Mutating a nanobody against yeast YDR262W

Target, the FAS1 domain-containing protein YDR262W of Saccharomyces cerevisiae: KNVVNLITFKDSNGKLHKRLAPEEIPPRLHNSQVNSYPLGYKGMRDFSRPAVNLDDILGTQQRKQQEFLAELSPLSLESKLSLVNEVQIFASYVRNDVETYNKVSDPNEDLIIIAPTNRAVSQLTLKPWQFPNNIDKLESDGATEKELDTAIQENISKFVRSHIVVYNDDKNSYKKVSPGCTLLQSIDFTESKKSDSETGGDILLKKEGEVYYVASSRDEKFHAVESIENGSNGVILMVDFTLVGP

Starting nanobody, numbered sequentially along the chain: AVQLQASGGGFVQPGGSLRLSCAASGRTFSRYAMGWFRQAPGKEREFVSAISSSGGSTYYADSVKGRFTISRDNSKNTVYLQMNSLRAEDTATYYCAKDDYGSGSYYFDYWGQGTQVTVSS

This is the structural model for those sequences.
């Protein structure tokens, strides 16, 4: 049927992994969401719509207006995730969380996606579907297939949503900590908090020189953003670590 | 502990057929794509075939396309590889593998025991 090429890569422990090359995985962009501007998204063709501007979020420089180039403006973050070879494991989890998939495909959203590389995900001692719900224990305790599927889906959703921020320039999506350092709230953080502690956040973003850095607010261990992809509904920051783990 | 058990290998003459089976343990089998790989002595393990979690998409290495057919039965937690028109170069240990990250990543990180296929002439 299809001719397939696999790629091999080595994790930090020297273990070899094999997967389909990204070009062998059917792109959802051209088959199911062929129009870059869905019928209900009229604002995407308005050149006055600003990109998500990381420097504005950080408050460190006068505004640098990132204007989308015409060839870059039609592609949603969902489309961009499907095309970036280095984040295909994360992209597959996004595709399997319906609510998140809908947001990254939605031209009316503005998102910051902190996308862990394939290497970062493969370094985890448990896969994203295995934590925080302990799937092995649930199985041994006699959980039904429906209970297992629910627990696995919750794990996947939490992992994905911990890496995605809904940008809202008004408030509640970020809080400046100091010049050049901003605290962000992932979707998971927002959905998990119900108290006045909601003024915090789970993600730190900073800029030093011309390089952006991201950390979990829990450990404040900053990692450089390795690349930035702009889409019609936000931005993808590629990082070589995961914001949550087992 | 998830286990994959490949079986159905054996000796066959060129032009013959074999059907390999891979039984999987665990109750979430239907969430994962599955694949077949093979390794001849002194060579690297190479991709043979893969099938999506639902069975709706199938993938084949160029060297086996048209001769091998992958299928799955999710009610039996089993993947099959029907191998027709076998050639001497198909001689290898065949391994089945599970998509370790689930749902269409096709990241095959877990491997079971292999089954030997020998095409003699």
């Amino acid at each position: 049927k299809n001719v397939v090429n696999l790629i091999t890569f080595k994790d930090s422990n020297g273990k070899l992994h094999k997967r389909l090359a990204p070009e062998e995985i059917p792109p959802r962009l051209h088959n199911s969401q062929v129009n870059s501007y869905p019928l209900g998204y009229k604002g995407m063709r308005d050149f006055s719509r600003p990109a998500v501007n990381l420097d504005d979020i950080l408050g460190t420089q006068q505004r640098k207006q990132q204007e989308f180039l015409a060839e870059l403006s039609p592609l949603s973050l969902e489309s961009k995730l499907s095309l970036v070879n280095e984040v295909q494991i994360f992209a597959s989890y996004v595709r399997n969380d319906v609510e998140t998939y809908n947001k990254v495909s939605d031209p009316n959203e503005d998102l910051i996606i902190i996308a862990p590389t394939n290497r970062a995900v493969s370094q985890l001692t448990l896969k994203p579907w295995q934590f925080p719900n302990n799937i092995d224990k649930l199985e041994s305790d006699g959980a039904t297939e429906k209970e297992l599927d629910t627990a696995i889906q919750e794990n996947i959703s939490k992992f994905v949503r911990s890496h995605i921020v809904v940008y809202n320039d008004d408030k509640n999506s970020y809080k400046k900590v100091s010049p050049g350092c901003t605290l962000l709230q992932s979707i998971d953080f927002t959905e998990s908090k119900k108290s006045d502690s909601e003024t915090g956040g789970d993600i730190l973003l900073k800029k030093e020189g011309e390089v952006y850095y991201v950390a979990s607010s829990r450990d404040e261990k900053f990692h450089a953003v390795e690349s930035i992809e702009n889409g019609s509904n936000g931005v993808i920051l590629m990082v070589d670590f995961t914001l949550v783990g087992p | 502990a998830v286990q994959l058990q490949a079986s159905g290998g054996g000796f066959v003459q060129p032009g013959g057929s074999l059907r390999l089976s891979c039984a999987a343990s665990g109750r979430t089998f239907s969430r994962y794509a599955m694949g077949w790989f093979r390794q001849a002595p002194g060579k690297e393990r190479e991709f043979v075939s893969a099938i999506s979690s639902s069975g709706g998409s199938t993938y084949y290495a160029d060297s086996v396309k048209g001769r091998f057919t992958i299928s799955r039965d999710n009610s039996k937690n089993t993947v099959y590889l029907q191998m027709n028109s076998l050639r001497a170069e198909d001689t290898a240990t065949y391994y089945c593998a599970k998509d370790d990250y689930g749902s269409g990543s096709y990241y095959f990180d877990y491997w079971g025991q292999g089954t030997q296929v020998t095409v003699s002439s």

All structures and outcomes here are computed predictions, untested by experiment.

Design 1. Does the Y32W/D100L variant bind the target less or more avidly than the starting nanobody, the first reference? Prediction: Far more avidly. The start has no reliable binding pose. Now Trp32 in CDR1 rests against target Trp129, while Leu100 in CDR3 lies against target Val3 and Lys127 and makes a backbone hydrogen bond to Trp129. Added nonpolar surface plausibly suits this patch, though neither mutation can be credited alone. This design becomes the reference.

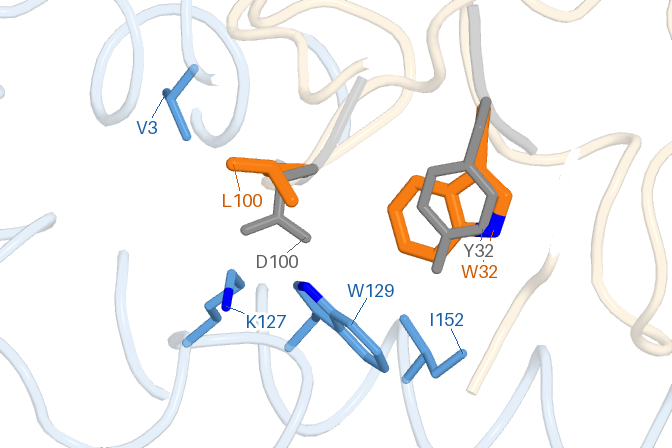
Y32W/D100L, with old side chains gray, new ones orange, and target Val3, Lys127, Trp129 and Ile152 blue. Only one of the repeated predictions is pictured each time, with dashes for its possible hydrogen bonds; the discussion ignores those that don't recur across predictions.

Design 2. What is the consequence of W32Y/G104N for target engagement? Prediction: Probably much weaker engagement. In the reference, Trp32 leans on target Trp129 and Gly104 in CDR3 grazes target Ser92. With a smaller ring at one site and an added amide at the other, the binder cannot be placed reliably. The reference stands.

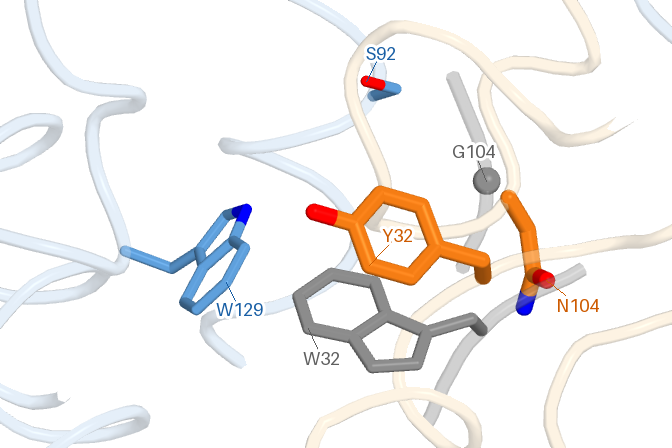
W32Y/G104N, shown with target Ser92 and Trp129.

Design 3. True or false: would W32Y/S103T boost affinity for the target? Prediction: False; expected affinity falls steeply. Besides shrinking the ring that meets target Trp129, this adds a methyl group to CDR3 Ser103, which hydrogen-bonds to target Asn96. No dependable pose emerges to show whether threonine keeps that bond, and both mutations are dropped.

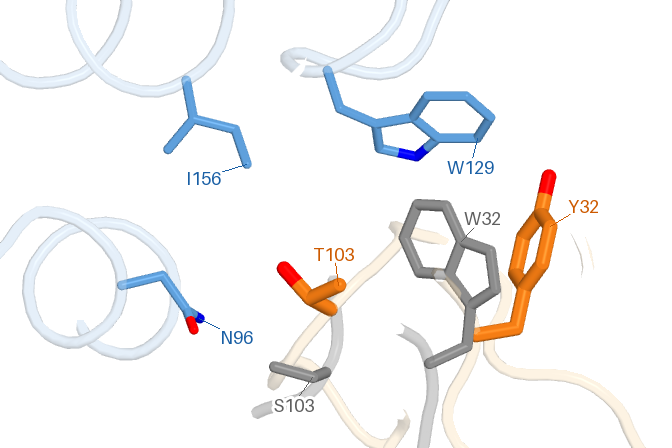
W32Y/S103T, shown with target Asn96, Trp129 and Ile156.

Design 4. Hypothetically, would W32Y/S53W make this nanobody worse or better at binding? Prediction: Much worse. Ser53 in CDR2 has no lasting contact to lose, but a bulky ring there, combined with removing the tryptophan that meets target Trp129, leaves the pose uncertain. The reference is unchanged.

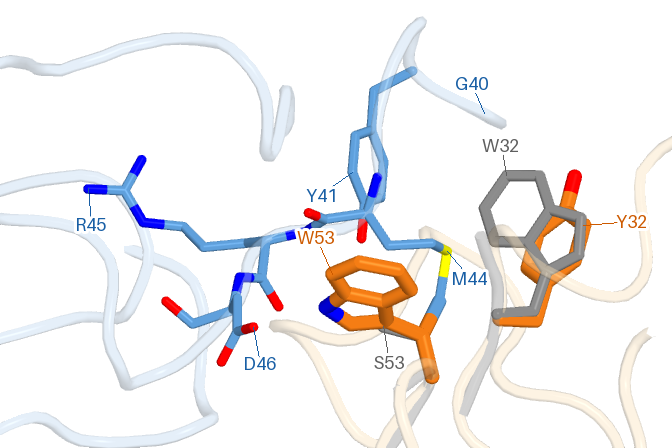
W32Y/S53W, with the old binder laid onto the new pose and target Gly40, Tyr41, Met44, Arg45 and Asp46 drawn.

Design 5. Is W32Y/S57D predicted to strengthen or weaken binding? Prediction: To weaken it greatly. Ser57 in CDR2 has no stable partner, and the variant with a negative charge there finds no convincing pose, so it is discarded. Designs 2 to 5 share W32Y, suggesting that this reference depends on its Trp32 meeting target Trp129, although none isolates that mutation.

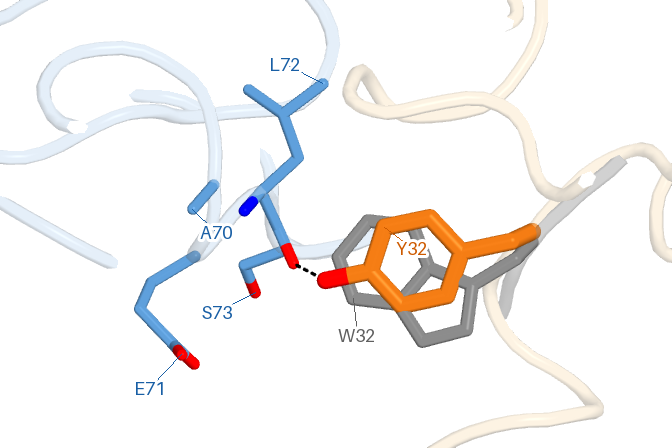
W32Y, with the old binder overlaid on the new pose and target Ala70, Glu71, Leu72 and Ser73 drawn.

Design 6. Would S53R/G104D likely compromise the binder's hold on the target? Prediction: Unlikely; the hold would probably tighten. Arg53 reaches from CDR2 to hydrogen-bond with target Asn96, presumably helped by its length, where serine has no regular partner. Asp104 brushes target Ser92, as glycine does, and also Arg95. Elsewhere, binder Ser103 settles against target Ser92, while binder Arg27 loses its salt bridge to target Glu139. Both mutations join Y32W/D100L in the new reference.

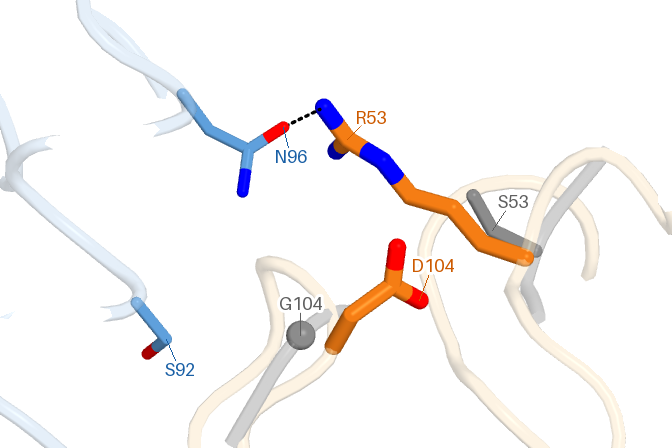
S53R/G104D, shown with target Ser92 and Asn96.

Design 7. Does the W32Y/R53G/D104G variant bind less or more avidly than the reference? Prediction: Far less avidly. It removes the tryptophan beside target Trp129, the arginine bonded to target Asn96 and the aspartate skimming target Ser92 and Arg95. No trustworthy pose remains, and the separate costs cannot be told apart. The reference stays.

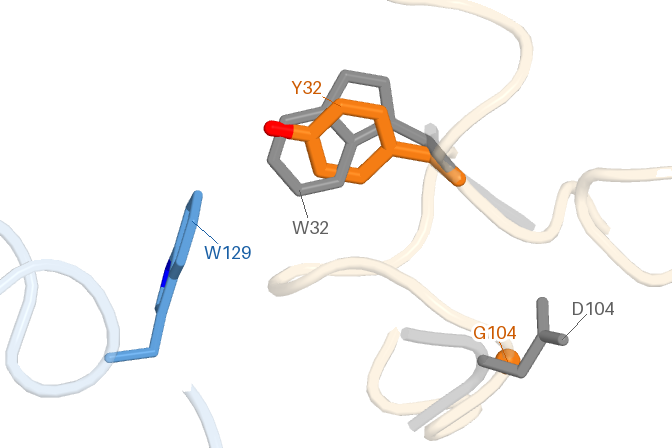
W32Y/D104G, with the old binder laid onto the new pose and target Trp129 drawn.

Design 8. What does Y59Q/D104N/F108M/D109L/Y110S do to target engagement? Prediction: Probably much weaker engagement. In the reference, CDR2 Tyr59 lies against target Lys18, and CDR3 Phe108 rests on target Leu6 while bonding backbone to backbone with target Val4. Also in CDR3, Asp109 and Tyr110 lightly touch the start of the target chain, and Asp104 grazes target Ser92 and Arg95. The variant has no clear pose, perhaps because three aromatic rings go at once. Nothing is kept.

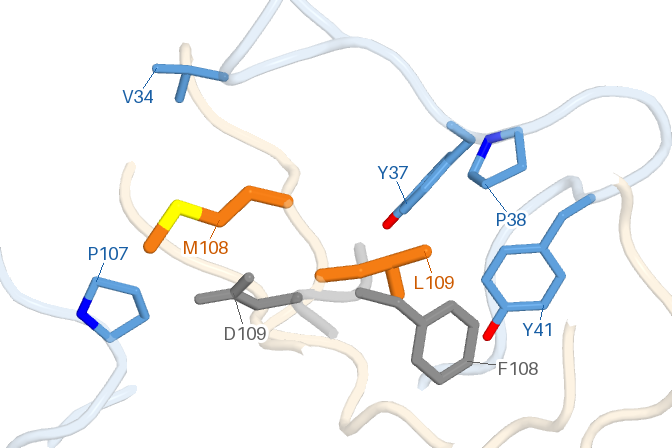
F108M/D109L, with the old binder overlaid on the new pose and target Val34, Tyr37, Pro38, Tyr41 and Pro107 drawn.

Design 9. True or false: would W32Y/R53S boost affinity? Prediction: False; expected affinity stays about level. Binder Tyr32 only grazes target Trp129, and Ser53 gives up arginine's hydrogen bond to target Asn96. A new salt bridge from binder Arg27 to target Glu145 may compensate, but the contacts do not fully explain the tolerance. The reference keeps Trp32 and Arg53.

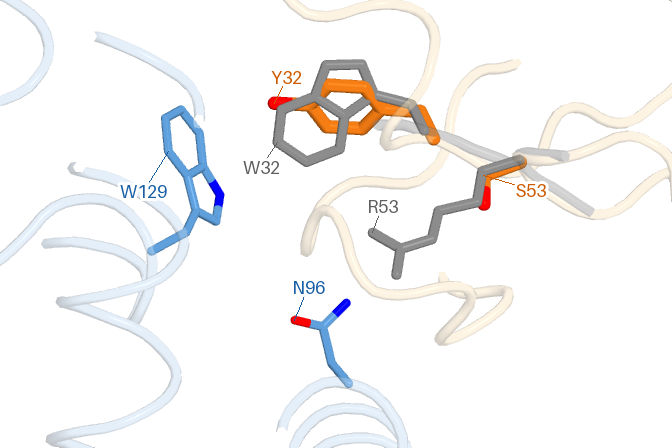
W32Y/R53S, shown with target Asn96 and Trp129.

Design 10. Hypothetically, would W32I/Y59E/Y101I/Y107N make binding worse or better? Prediction: Much worse. In the reference's CDR3, Tyr101 nestles among target Ile89, Tyr93, Val121, Lys127 and Pro128, with a backbone hydrogen bond to Tyr93. Binder Tyr107 sits against target Asn5, Gln88, Ile89 and Asn118, hydrogen-bonding to both asparagines. Smaller side chains probably cannot fill these sites, and the rings meeting target Trp129 and Lys18 go too. The design lacks a reliable pose and is set aside.

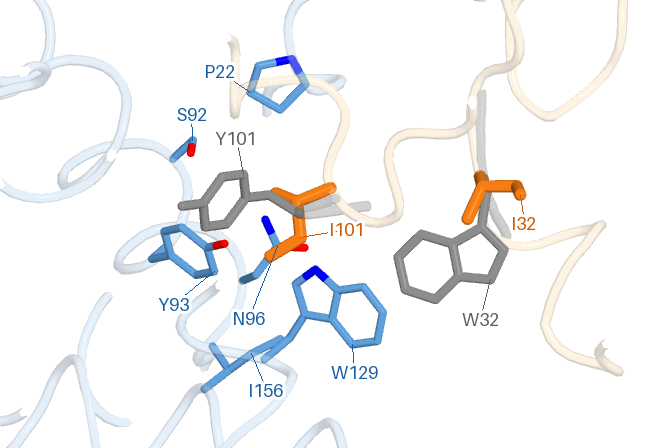
W32I/Y101I, with the old binder laid onto the new pose and target Pro22, Ser92, Tyr93, Asn96, Trp129 and Ile156 drawn.

Design 11. Is W32Y alone predicted to strengthen or weaken binding? Prediction: To weaken it greatly. The pose becomes uncertain, suggesting that the broad ring of binder Trp32 against target Trp129 matters in this reference, which is retained. Yet design 9 tolerates Tyr32 alongside Ser53, so the need for tryptophan appears to depend on the rest of the binder.

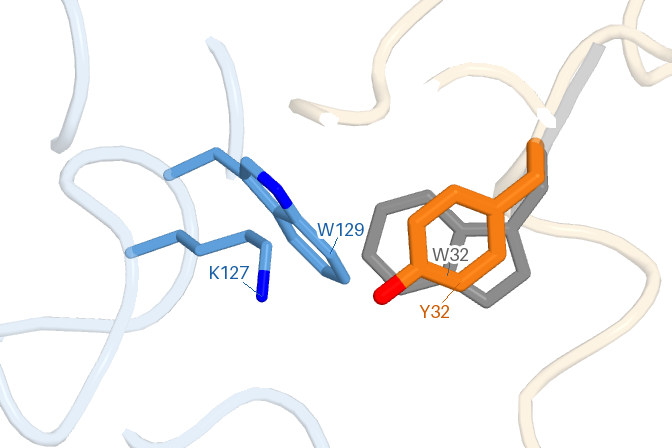
W32Y, with the old binder overlaid on the new pose and target Lys127 and Trp129 drawn.

Design 12. Would T28I/W32Y/S57E/L100T/G102A likely compromise the binder's hold? Prediction: Unlikely; the hold would probably tighten. In CDR3, Gly102 only brushes target Ser92 and Tyr93, whereas Ala102 presses on target Trp129, possibly standing in for binder residue 32, which as tyrosine has no lasting contact. Binder Thr100 keeps leucine's contact with target Lys127 and backbone bond to Trp129, but loses Val3. In CDR1, residue 28 trades light contact with target Leu148 and Ile152 for light contact with Trp129, while CDR2 residue 57 still has no steady partner. No single mutation can claim the gain, and all five enter the reference.

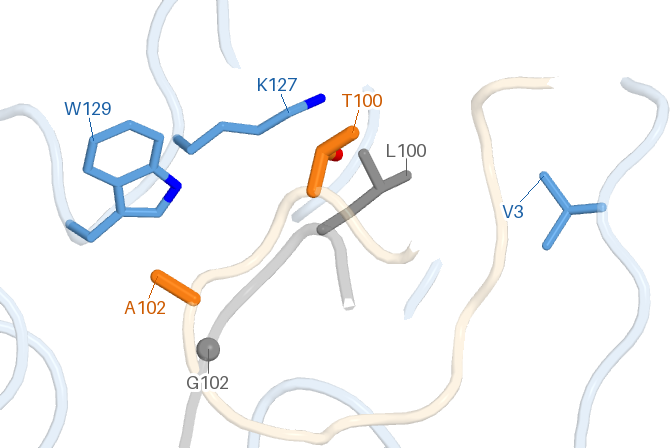
L100T/G102A, shown with target Val3, Lys127 and Trp129.

Design 13. Does the T100E variant bind less or more avidly than the reference? Prediction: Less avidly. Binder Glu100 preserves threonine's packing against target Lys127 and backbone bond to Trp129, and adds a salt bridge to Lys127. Binder Asp109 also gains contact with target Val3. These contacts do not explain the decline; one possibility is that stripping water from the long, charged side chain costs more than the bridge repays. Thr100 stays.

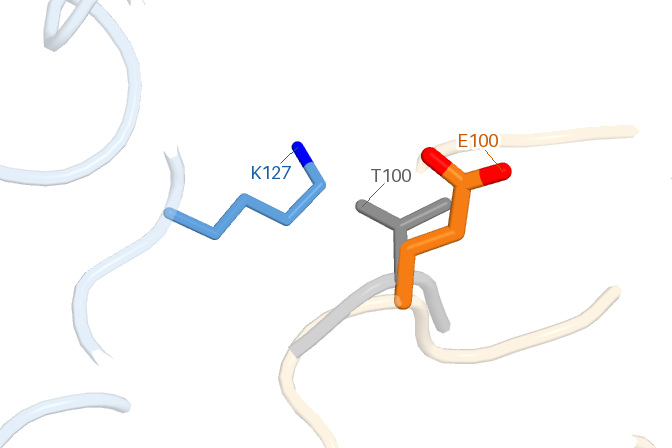
T100E, shown with target Lys127.

Design 14. What follows from R53L/Y59D/Y101D for target engagement? Prediction: Probably much weaker engagement. In the reference, Arg53 now only grazes target Asn96, but Tyr59 rests on target Lys18, and Tyr101 fits against target Ile89, Val121 and Lys127 with a backbone bond to Tyr93. A short, charged aspartate likely suits that largely nonpolar site poorly, though the other mutations may contribute. No credible pose emerges, and the reference holds.

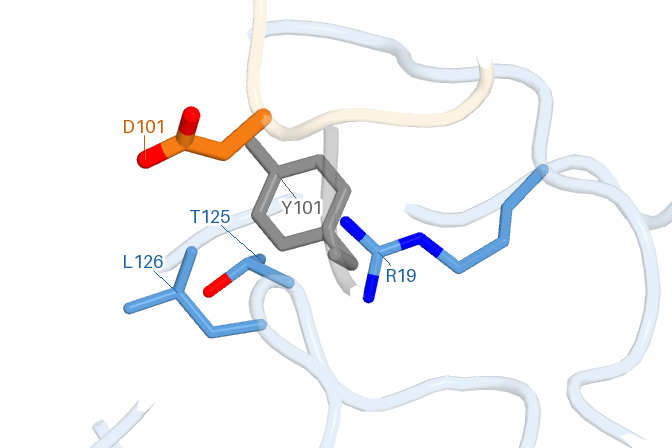
Y101D, with the old binder laid onto the new pose and target Arg19, Thr125 and Leu126 drawn.

Design 15. True or false: would D62P/T100D boost affinity? Prediction: False; expected affinity stays about level. Framework residue 62 has no stable target contact before or after. Binder Asp100 exchanges packing against target Lys127 for a salt bridge and keeps the backbone bond to Trp129. Binder Ile28 gains contact with target Ile152 and binder Arg45 hydrogen-bonds to target Asn2, but binder Glu44 nears the like-charged target Glu23, and binder Ser103 loses its backbone bond to target Asn96. These shifts may cancel, and neither mutation is adopted.

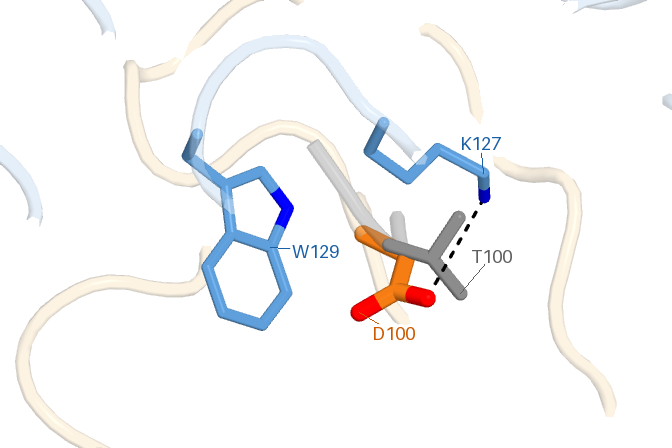
T100D, shown with target Lys127 and Trp129.

The best overall is design 12, which carries T28I/S53R/S57E/D100T/G102A/G104D relative to the start and is predicted to bind far better than it: AVQLQASGGGFVQPGGSLRLSCAASGRIFSRYAMGWFRQAPGKEREFVSAISRSGGETYYADSVKGRFTISRDNSKNTVYLQMNSLRAEDTATYYCAKDTYASDSYYFDYWGQGTQVTVSS

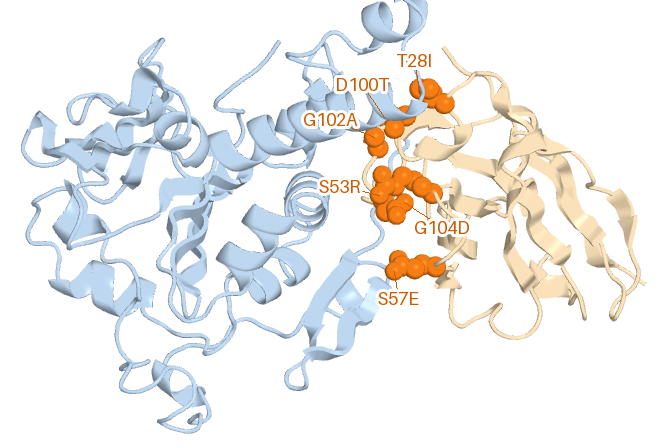
The final complex, with the target pale blue, the binder pale orange and side chains that differ from the start as orange spheres.

The predictions favor an interface centred on an aromatic CDR3. Binder Tyr101 lies against target Ile89, Val121 and Lys127, binder Tyr106 against target Leu6 and Lys18, and binder Tyr107 against target Val3, Asn5, Ile89 and Asn118. The loop's small polar Ser103 and Ser105 supply hydrogen bonds to target Ser92, Asn96 and Gln88. Around it, binder Phe37, Phe47, Tyr59 and Trp111 cover the target's N-terminal stretch. Charges pair up too: binder Arg27 and Arg31 face the target's acidic Glu139, Glu145 and Asp149, and binder Asp109 meets target Lys127. Many of these roles rest on the modelled structure alone.

The predictions also favor a nonpolar partner for target Trp129, such as binder Trp32 or Ala102, though design 9 manages with little contact from position 32. At binder position 100 they prefer threonine to glutamate, with aspartate tolerated alongside D62P, so an extra salt bridge need not help. They argue against removing Trp32 without compensating changes, and against replacing groups of aromatic residues among binder positions 59, 101, 107 and 108 with smaller or charged side chains.